Student: The target is a DUF7041 domain-containing protein from Trichinella, possibly just one domain of it: MPENRNTTATLHALMMERTPTTVPVPAYNAAEPRLWFEHLEVFFENRNVVDESTKLYMAVSAMPDEAIIEFRDILIAAVFLRNPFTTFRLLYQRRILRANKQRTQ

The starting design is an antibody Fv, numbered sequentially along each chain: VH: QVQLVQSGAEVKKPGASVKVSCKASGYTFTNYYINWVRQAPRQGLEWMGMINPGSGSTRYAQKFKDRVTMTRDTSTSTVYMELSSLRSEDTAVYYCARSPVMKFMANVIDYWGQGTLVTVSS VL: DIVMTQTPLSLSVTPGQPASISCRSSESLLNEFGLSLLYWYLHKPGQPPQLLIYLASYRFSGVPDRFSGSGSGTDFTLKISRVEAEDVGVYYCMQSIQEPYTFGGGTKVEIK

How does it sit?

Tutor: Every structure and outcome here is computed rather than measured. Binder residues carry VH or VL; all others are the target's. CDR-H3 lies against a largely hydrophobic surface that includes Tyr57, Val60, Ile68, Leu75 and Val79 on helices and Phe80 in a loop. CDR-L1 meets Asp65, Ile69 and Arg72, CDR-H1 hydrogen-bonds around Asp51, and CDR-L3 reaches the target's N-terminal stretch.

Student: VH Ala106 rests against Asn6 and Leu11. What's the binding outcome of VH Ala106→Leu?

Tutor: A predicted reduction. The variant has no reliable pose, but leucine may be too bulky here.

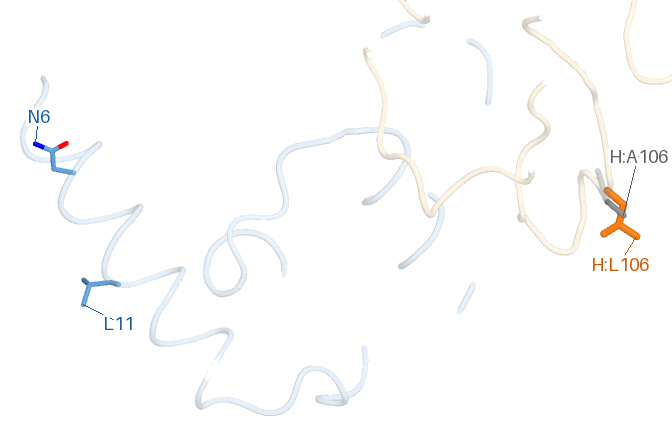
VH Ala106→Leu beside Asn6 and Leu11, with the old side chain gray, the new one orange and target residues blue. Each close-up shows one of several predicted models, with close polar atoms joined by dashes; the discussion ignores those that don't recur across predictions.

Student: VH Tyr33 touches Leu14, and the VL Ser96 backbone hydrogen-bonds to Asn6. With VH Tyr33→Gln and VL Ser96→Tyr, does the variant bind less well than the parent sequence, our best so far?

Tutor: Yes, far less well in the prediction, and its placement is uncertain. Losing one ring could cost packing, and adding another could cause crowding.

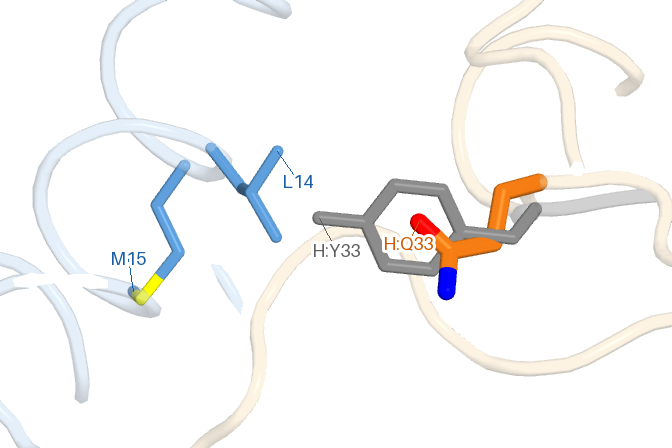
VH Tyr33→Gln, laid onto the earlier pose, near target Leu14 and Met15.

Student: VH Gly54 grazes Arg18, while VL Phe33 lies against Asp65, Ile68 and Ile69. Any penalty from VH Gly54→Ala with VL Phe33→His?

Tutor: Yes, a predicted penalty, with no dependable pose. Polar histidine may suit the isoleucines poorly, though either mutation could be responsible.

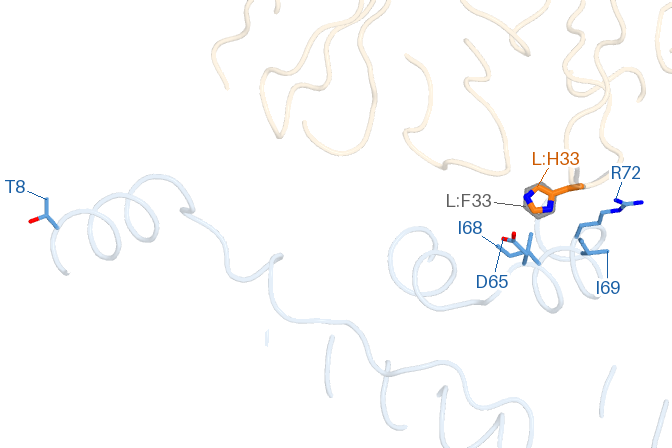
VL Phe33→His among target Asp65, Ile68, Ile69 and Arg72.

Student: VH Lys103 touches Leu11, Met15 and Ile68 and hydrogen-bonds to the Met63 backbone; VL Gly34 brushes Arg72. Can VH Lys103→Met with VL Gly34→Asp be regarded as beneficial?

Tutor: No, it is predicted to be strongly detrimental. The new contacts are uncertain, but methionine cannot donate lysine's hydrogen bond, and replacing glycine might strain CDR-L1.

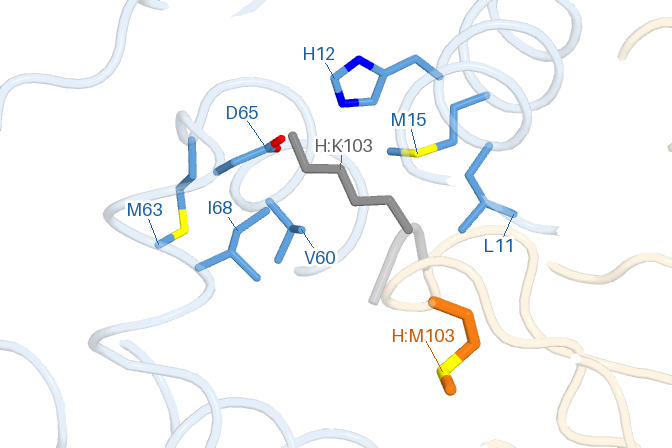
VH Lys103→Met, laid onto the earlier pose, near target Leu11, Met15, Met63 and Ile68.

Student: VH Met102 contacts Leu56, Tyr57, Val60 and Val79, and VL Phe33 still sits by Asp65 and the isoleucines. Would VH Met102→Tyr with VL Phe33→Tyr be a step backward?

Tutor: No, a predicted step forward, and both join the parent sequence. VH Tyr102 packs against Leu56, Tyr57 and Val79 and hydrogen-bonds to the Ser53 backbone. VL Tyr33 keeps the isoleucines and adds a hydrogen bond to Asp65. Tyrosine probably suits hydrophobic patches with polar rims, though this trial cannot divide the credit.

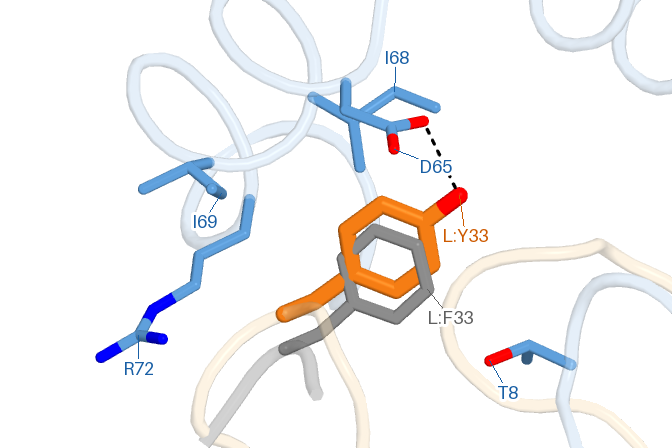
VL Phe33→Tyr among target Thr8, Asp65, Ile68, Ile69 and Arg72.

Student: VL Ser96 now only skims Asn6. True or false: VL Ser96→Asp would outperform the parent sequence.

Tutor: False, it is expected to underperform. Its backbone hydrogen-bonds to Asn6, and several VH contacts rearrange, but these changes don't clearly explain the loss.

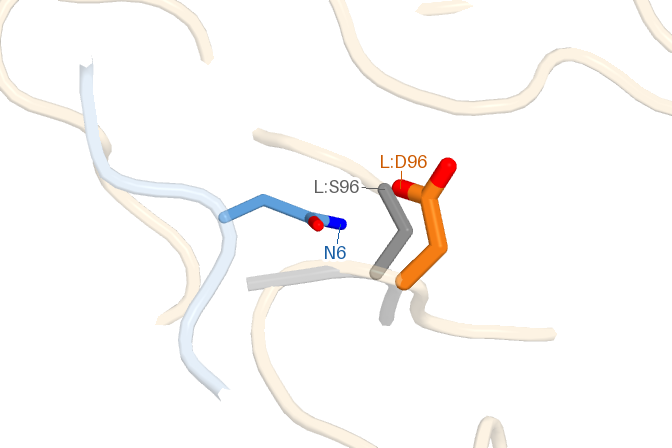
VL Ser96→Asp beside target Asn6.

Student: VL Glu32 hydrogen-bonds to Thr8 and the Ala9 backbone. What does VL Glu32→Lys do to binding?

Tutor: It gives a predicted improvement and is carried forward. The pose shifts, some contacts with Leu11 and Arg18 disappear, and the lysine forms a salt bridge with Asp65. A positive charge probably complements that acidic spot better than a negative one.

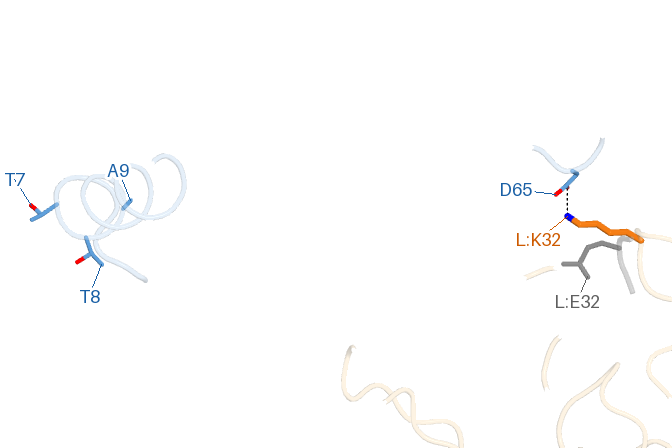
VL Glu32→Lys with target Thr7, Thr8, Ala9 and Asp65.

Student: VH Pro100 leans on Phe80. Does the VH Pro100→Ala variant bind less well?

Tutor: No, about as well in the prediction, so proline stays. Alanine hardly reaches Phe80, but the shifted pose adds contacts with Leu14, Glu17 and Arg18, which may compensate.

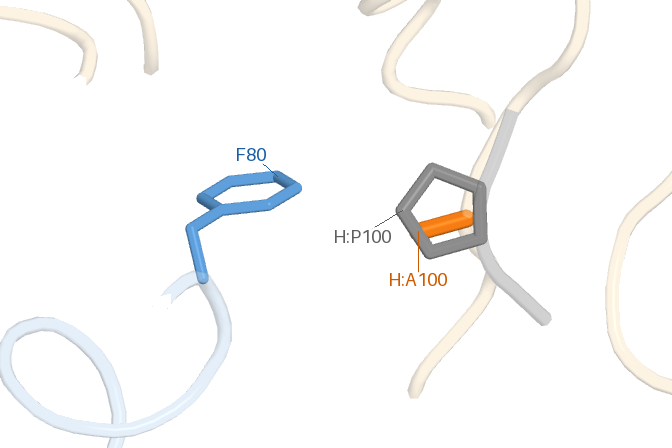
VH Pro100→Ala beside target Phe80, with the old binder laid onto the new pose.

Student: VH Val108 and VL Phe60 both touch Phe80. Any penalty from VH Val108→Trp with VL Phe60→Tyr?

Tutor: Yes, a computed penalty. Both still reach Phe80, but the binder shifts: VH Pro100 and VH Asp110 lose that ring, and VH Met105 loses Val79. Extra bulk may displace these neighbors.

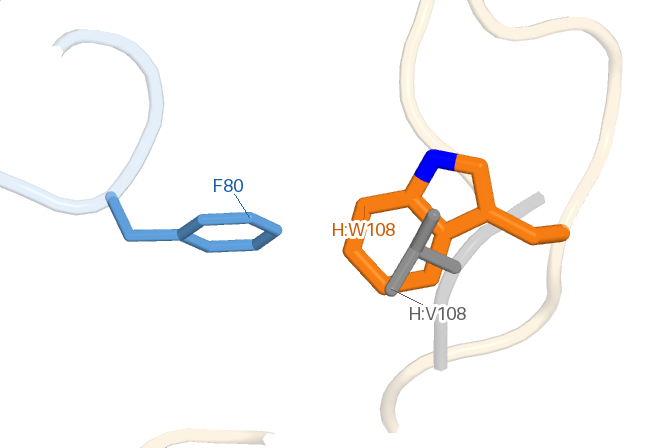
VH Val108→Trp beside target Phe80.

Student: VH Asp110 also lies against Phe80. Is VH Asp110→Leu beneficial?

Tutor: No, it is modelled as inconsequential and isn't kept. Leucine also touches Phe80, while the shifted pose gains a Val79 contact and loses a hydrogen bond to Asp51. The charge here seems dispensable.

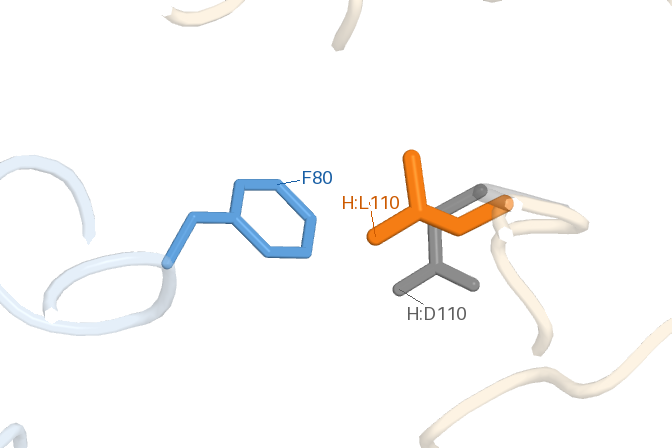
VH Asp110→Leu beside target Phe80, with the old binder laid onto the new pose.

Student: VH Asn31 hydrogen-bonds to Thr54, and VL Ser96 now has no consistent partner. Would VH Asn31→Ser with VL Ser96→Thr be a step backward?

Tutor: No, the prediction is more like standing still, and neither is kept. VH Ser31 retains the Thr54 bond, and the VL Thr96 backbone bonds to Asn6. These small polar replacements appear tolerated together.

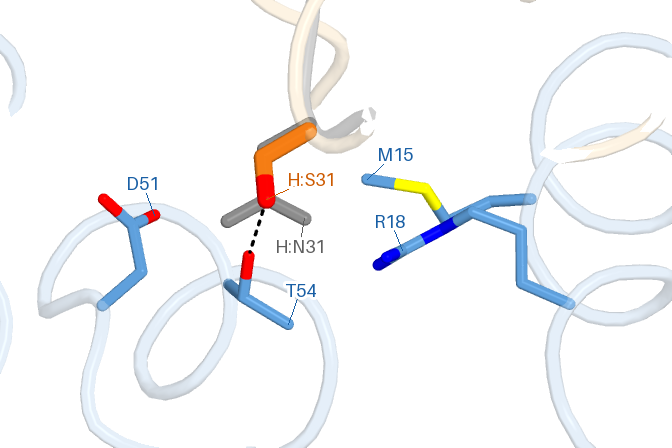
VH Asn31→Ser near target Asp51 and Thr54, with the old binder laid onto the new pose.

Student: VH Met105 touches Val79 and Phe80, and VL Tyr58 touches Ile76. True or false: VH Met105→Trp with VL Tyr58→Met would outperform the parent sequence.

Tutor: False, it is predicted to fall far short. VL Met58 keeps Ile76, but in a shifted pose VH Trp105 meets Leu56, Tyr57, Leu75 and Val79, while VH Tyr102 loses Leu56 and Val79. The two rings may compete for one surface.

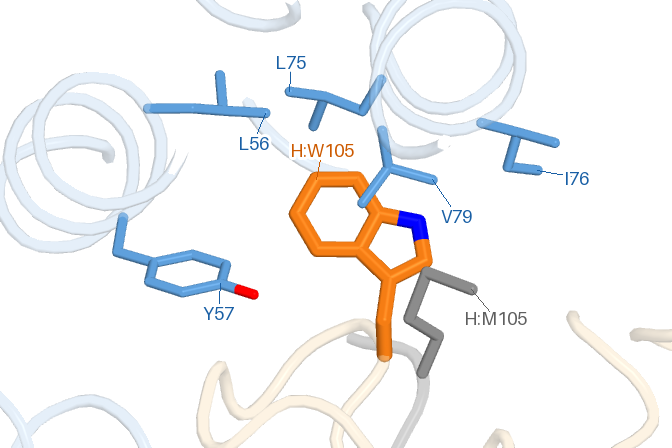
VH Met105→Trp near target Leu56, Tyr57, Leu75 and Val79, with the old binder laid onto the new pose.

Student: VH Thr28 hydrogen-bonds to Asp51, and VL Lys32 pairs with Asp65. What's the outcome of VH Thr28→Ser with VL Lys32→Trp?

Tutor: A large reduction in predicted binding. The pose moves, and VH Ser28 merely touches Asp51. VL Trp32 hydrogen-bonds to Asp65 but cannot form a salt bridge. That lost charge pairing is a plausible cause, though both mutations may contribute.

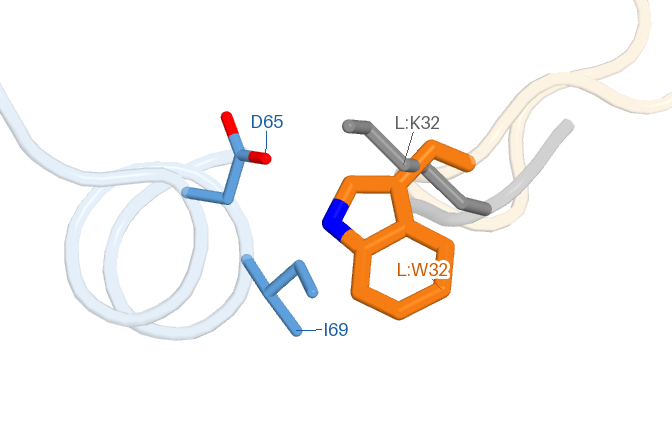
VL Lys32→Trp beside target Asp65 and Ile69.

Student: VH Val101 contacts Tyr57, and VH Val108 contacts Phe80. Does a variant with VH Val101→Phe and VH Val108→Trp bind less well?

Tutor: Yes, less well, as modelled. They keep those partners and add Leu11 and Val79 respectively, yet the pose shifts and VH Pro100 and VH Asp110 again lose Phe80. That casts suspicion on the tryptophan, although neither trial isolates it.

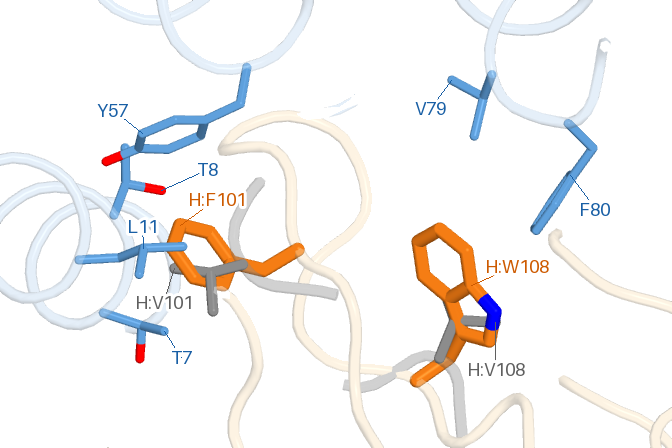
VH Val101→Phe and VH Val108→Trp near target Leu11, Tyr57, Val79 and Phe80, with the old binder laid onto the new pose.

Student: VH Phe104 nestles among Val60, Ile68 and Leu75. Any penalty from VH Phe104→Arg?

Tutor: Yes, a large predicted penalty. Arginine forms a salt bridge with Asp65 and hydrogen-bonds to the Val60 and Met63 backbones, but it leaves Leu75, and the shift pulls VH Tyr102 off Leu56 and Val79. New polar bonds apparently cannot repay the lost hydrophobic packing.

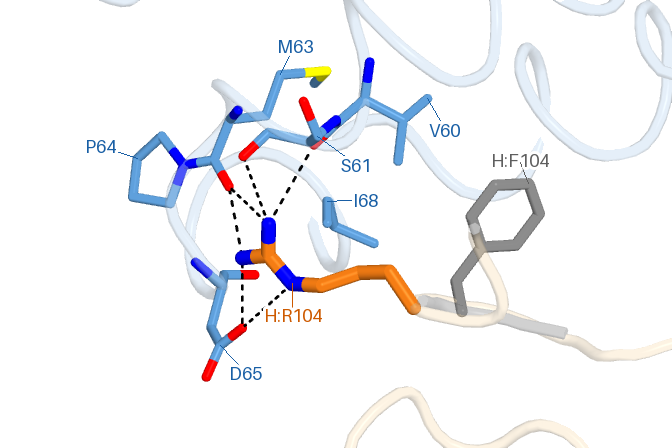
VH Phe104→Arg near target Val60, Met63, Asp65 and Ile68, with the old binder laid onto the new pose.

Student: VL Tyr33 bonds to Asp65 and covers Ile68 and Ile69, while VL Phe60 meets Phe80. Can VL Tyr33→Glu with VL Phe60→Pro be considered beneficial?

Tutor: No, it is predicted to be highly detrimental, with no trustworthy pose. Two aromatic rings are removed, and glutamate may repel Asp65.

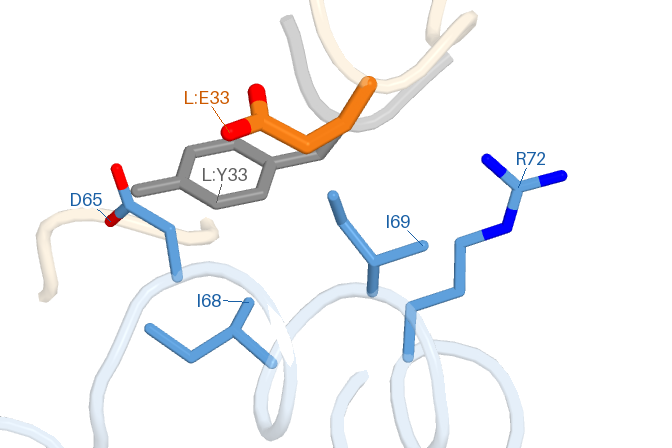
VL Tyr33→Glu, laid onto the earlier pose, near target Asp65, Ile68, Ile69 and Arg72.

Student: VH Ala106 now makes no lasting contact with the target. Would VH Ala106→Gly be a step backward?

Tutor: No, a computed step forward, and it enters the parent sequence. Glycine has no steady partner either, and in the shifted pose VH Lys103 loses Met63 and Ile68. The contacts don't explain the gain; perhaps glycine lets CDR-H3 settle more comfortably.

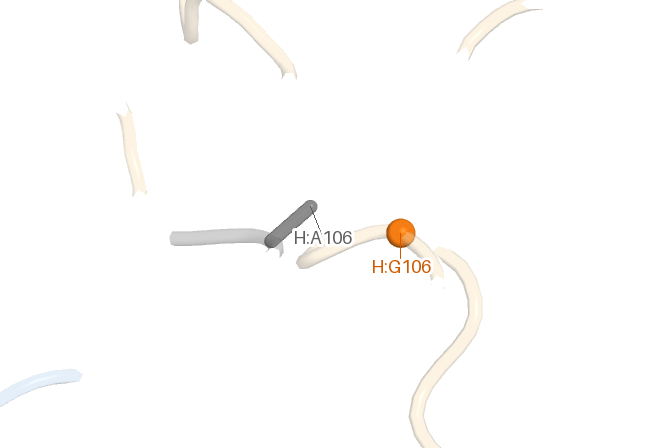
VH Ala106→Gly, with no target residue close enough to be drawn.

Student: VL Tyr54, in the framework, touches Ile76 and Phe80, and VL Tyr58 touches Ile76. True or false: VL Tyr54→Thr with VL Tyr58→Arg would outperform the parent sequence.

Tutor: False, it is expected to underperform. VL Arg58 contacts Ile76 and Ala77 and bonds to the Ile76 backbone, but VL Thr54 reaches only Phe80. As the pose shifts, VH Pro100 and VH Asp110 lose Phe80, so thinner packing may be the cost.

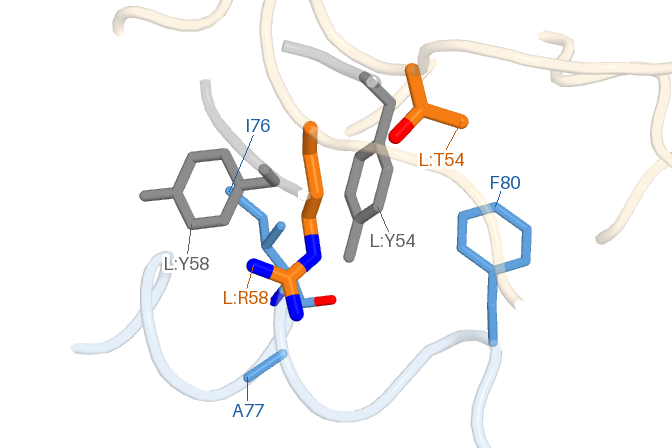
VL Tyr54→Thr and VL Tyr58→Arg near target Ile76, Ala77 and Phe80.

Student: Which design ranks highest overall?

Tutor: The one combining VH Met102→Tyr, VH Ala106→Gly, VL Glu32→Lys and VL Phe33→Tyr. It has a confidently modelled interface and far better predicted binding than the start: VH: QVQLVQSGAEVKKPGASVKVSCKASGYTFTNYYINWVRQAPRQGLEWMGMINPGSGSTRYAQKFKDRVTMTRDTSTSTVYMELSSLRSEDTAVYYCARSPVYKFMGNVIDYWGQGTLVTVSS VL: DIVMTQTPLSLSVTPGQPASISCRSSESLLNKYGLSLLYWYLHKPGQPPQLLIYLASYRFSGVPDRFSGSGSGTDFTLKISRVEAEDVGVYYCMQSIQEPYTFGGGTKVEIK

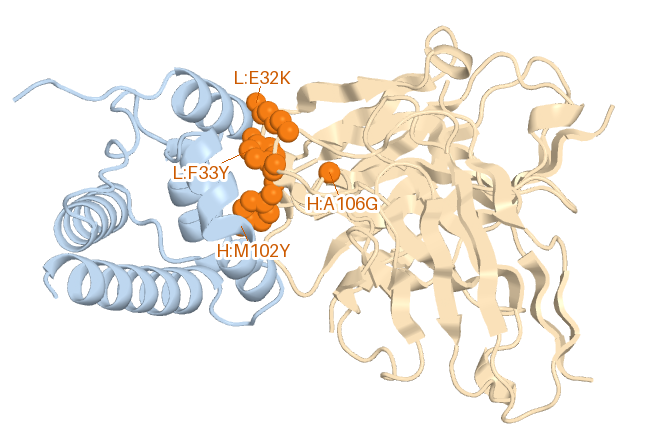
The whole final complex, with the target pale blue, the binder pale orange and side chains that differ from the start as orange spheres.

Student: What does this target want from a binder?

Tutor: The predictions favor a hydrophobic center with matching polar edges. In the center, VH Tyr102 covers Leu56, Tyr57, Val60 and Val79 while bonding to the Ser53 backbone, and VH Phe104 covers Val60, Ile68 and Leu75. Near Asp65, they favor a positive side chain at VL 32 and a hydrogen-bonding aromatic ring at VL 33, although the two new tyrosines are supported only as a pair. Small polar residues at VH 28 and VH 31 serve the edge around Asp51 and Thr54.

Around Ile76 and Phe80, they favor keeping the aromatic rings at VL 54, VL 58 and VL 60 alongside moderately sized VH Met105 and VH Val108, again on evidence from paired mutations. At VH 106, smaller does better. They disfavor arginine at VH 104, aspartate at VL 96, acidic residues facing Asp65, and bulky replacements that gain contacts at their neighbors' expense.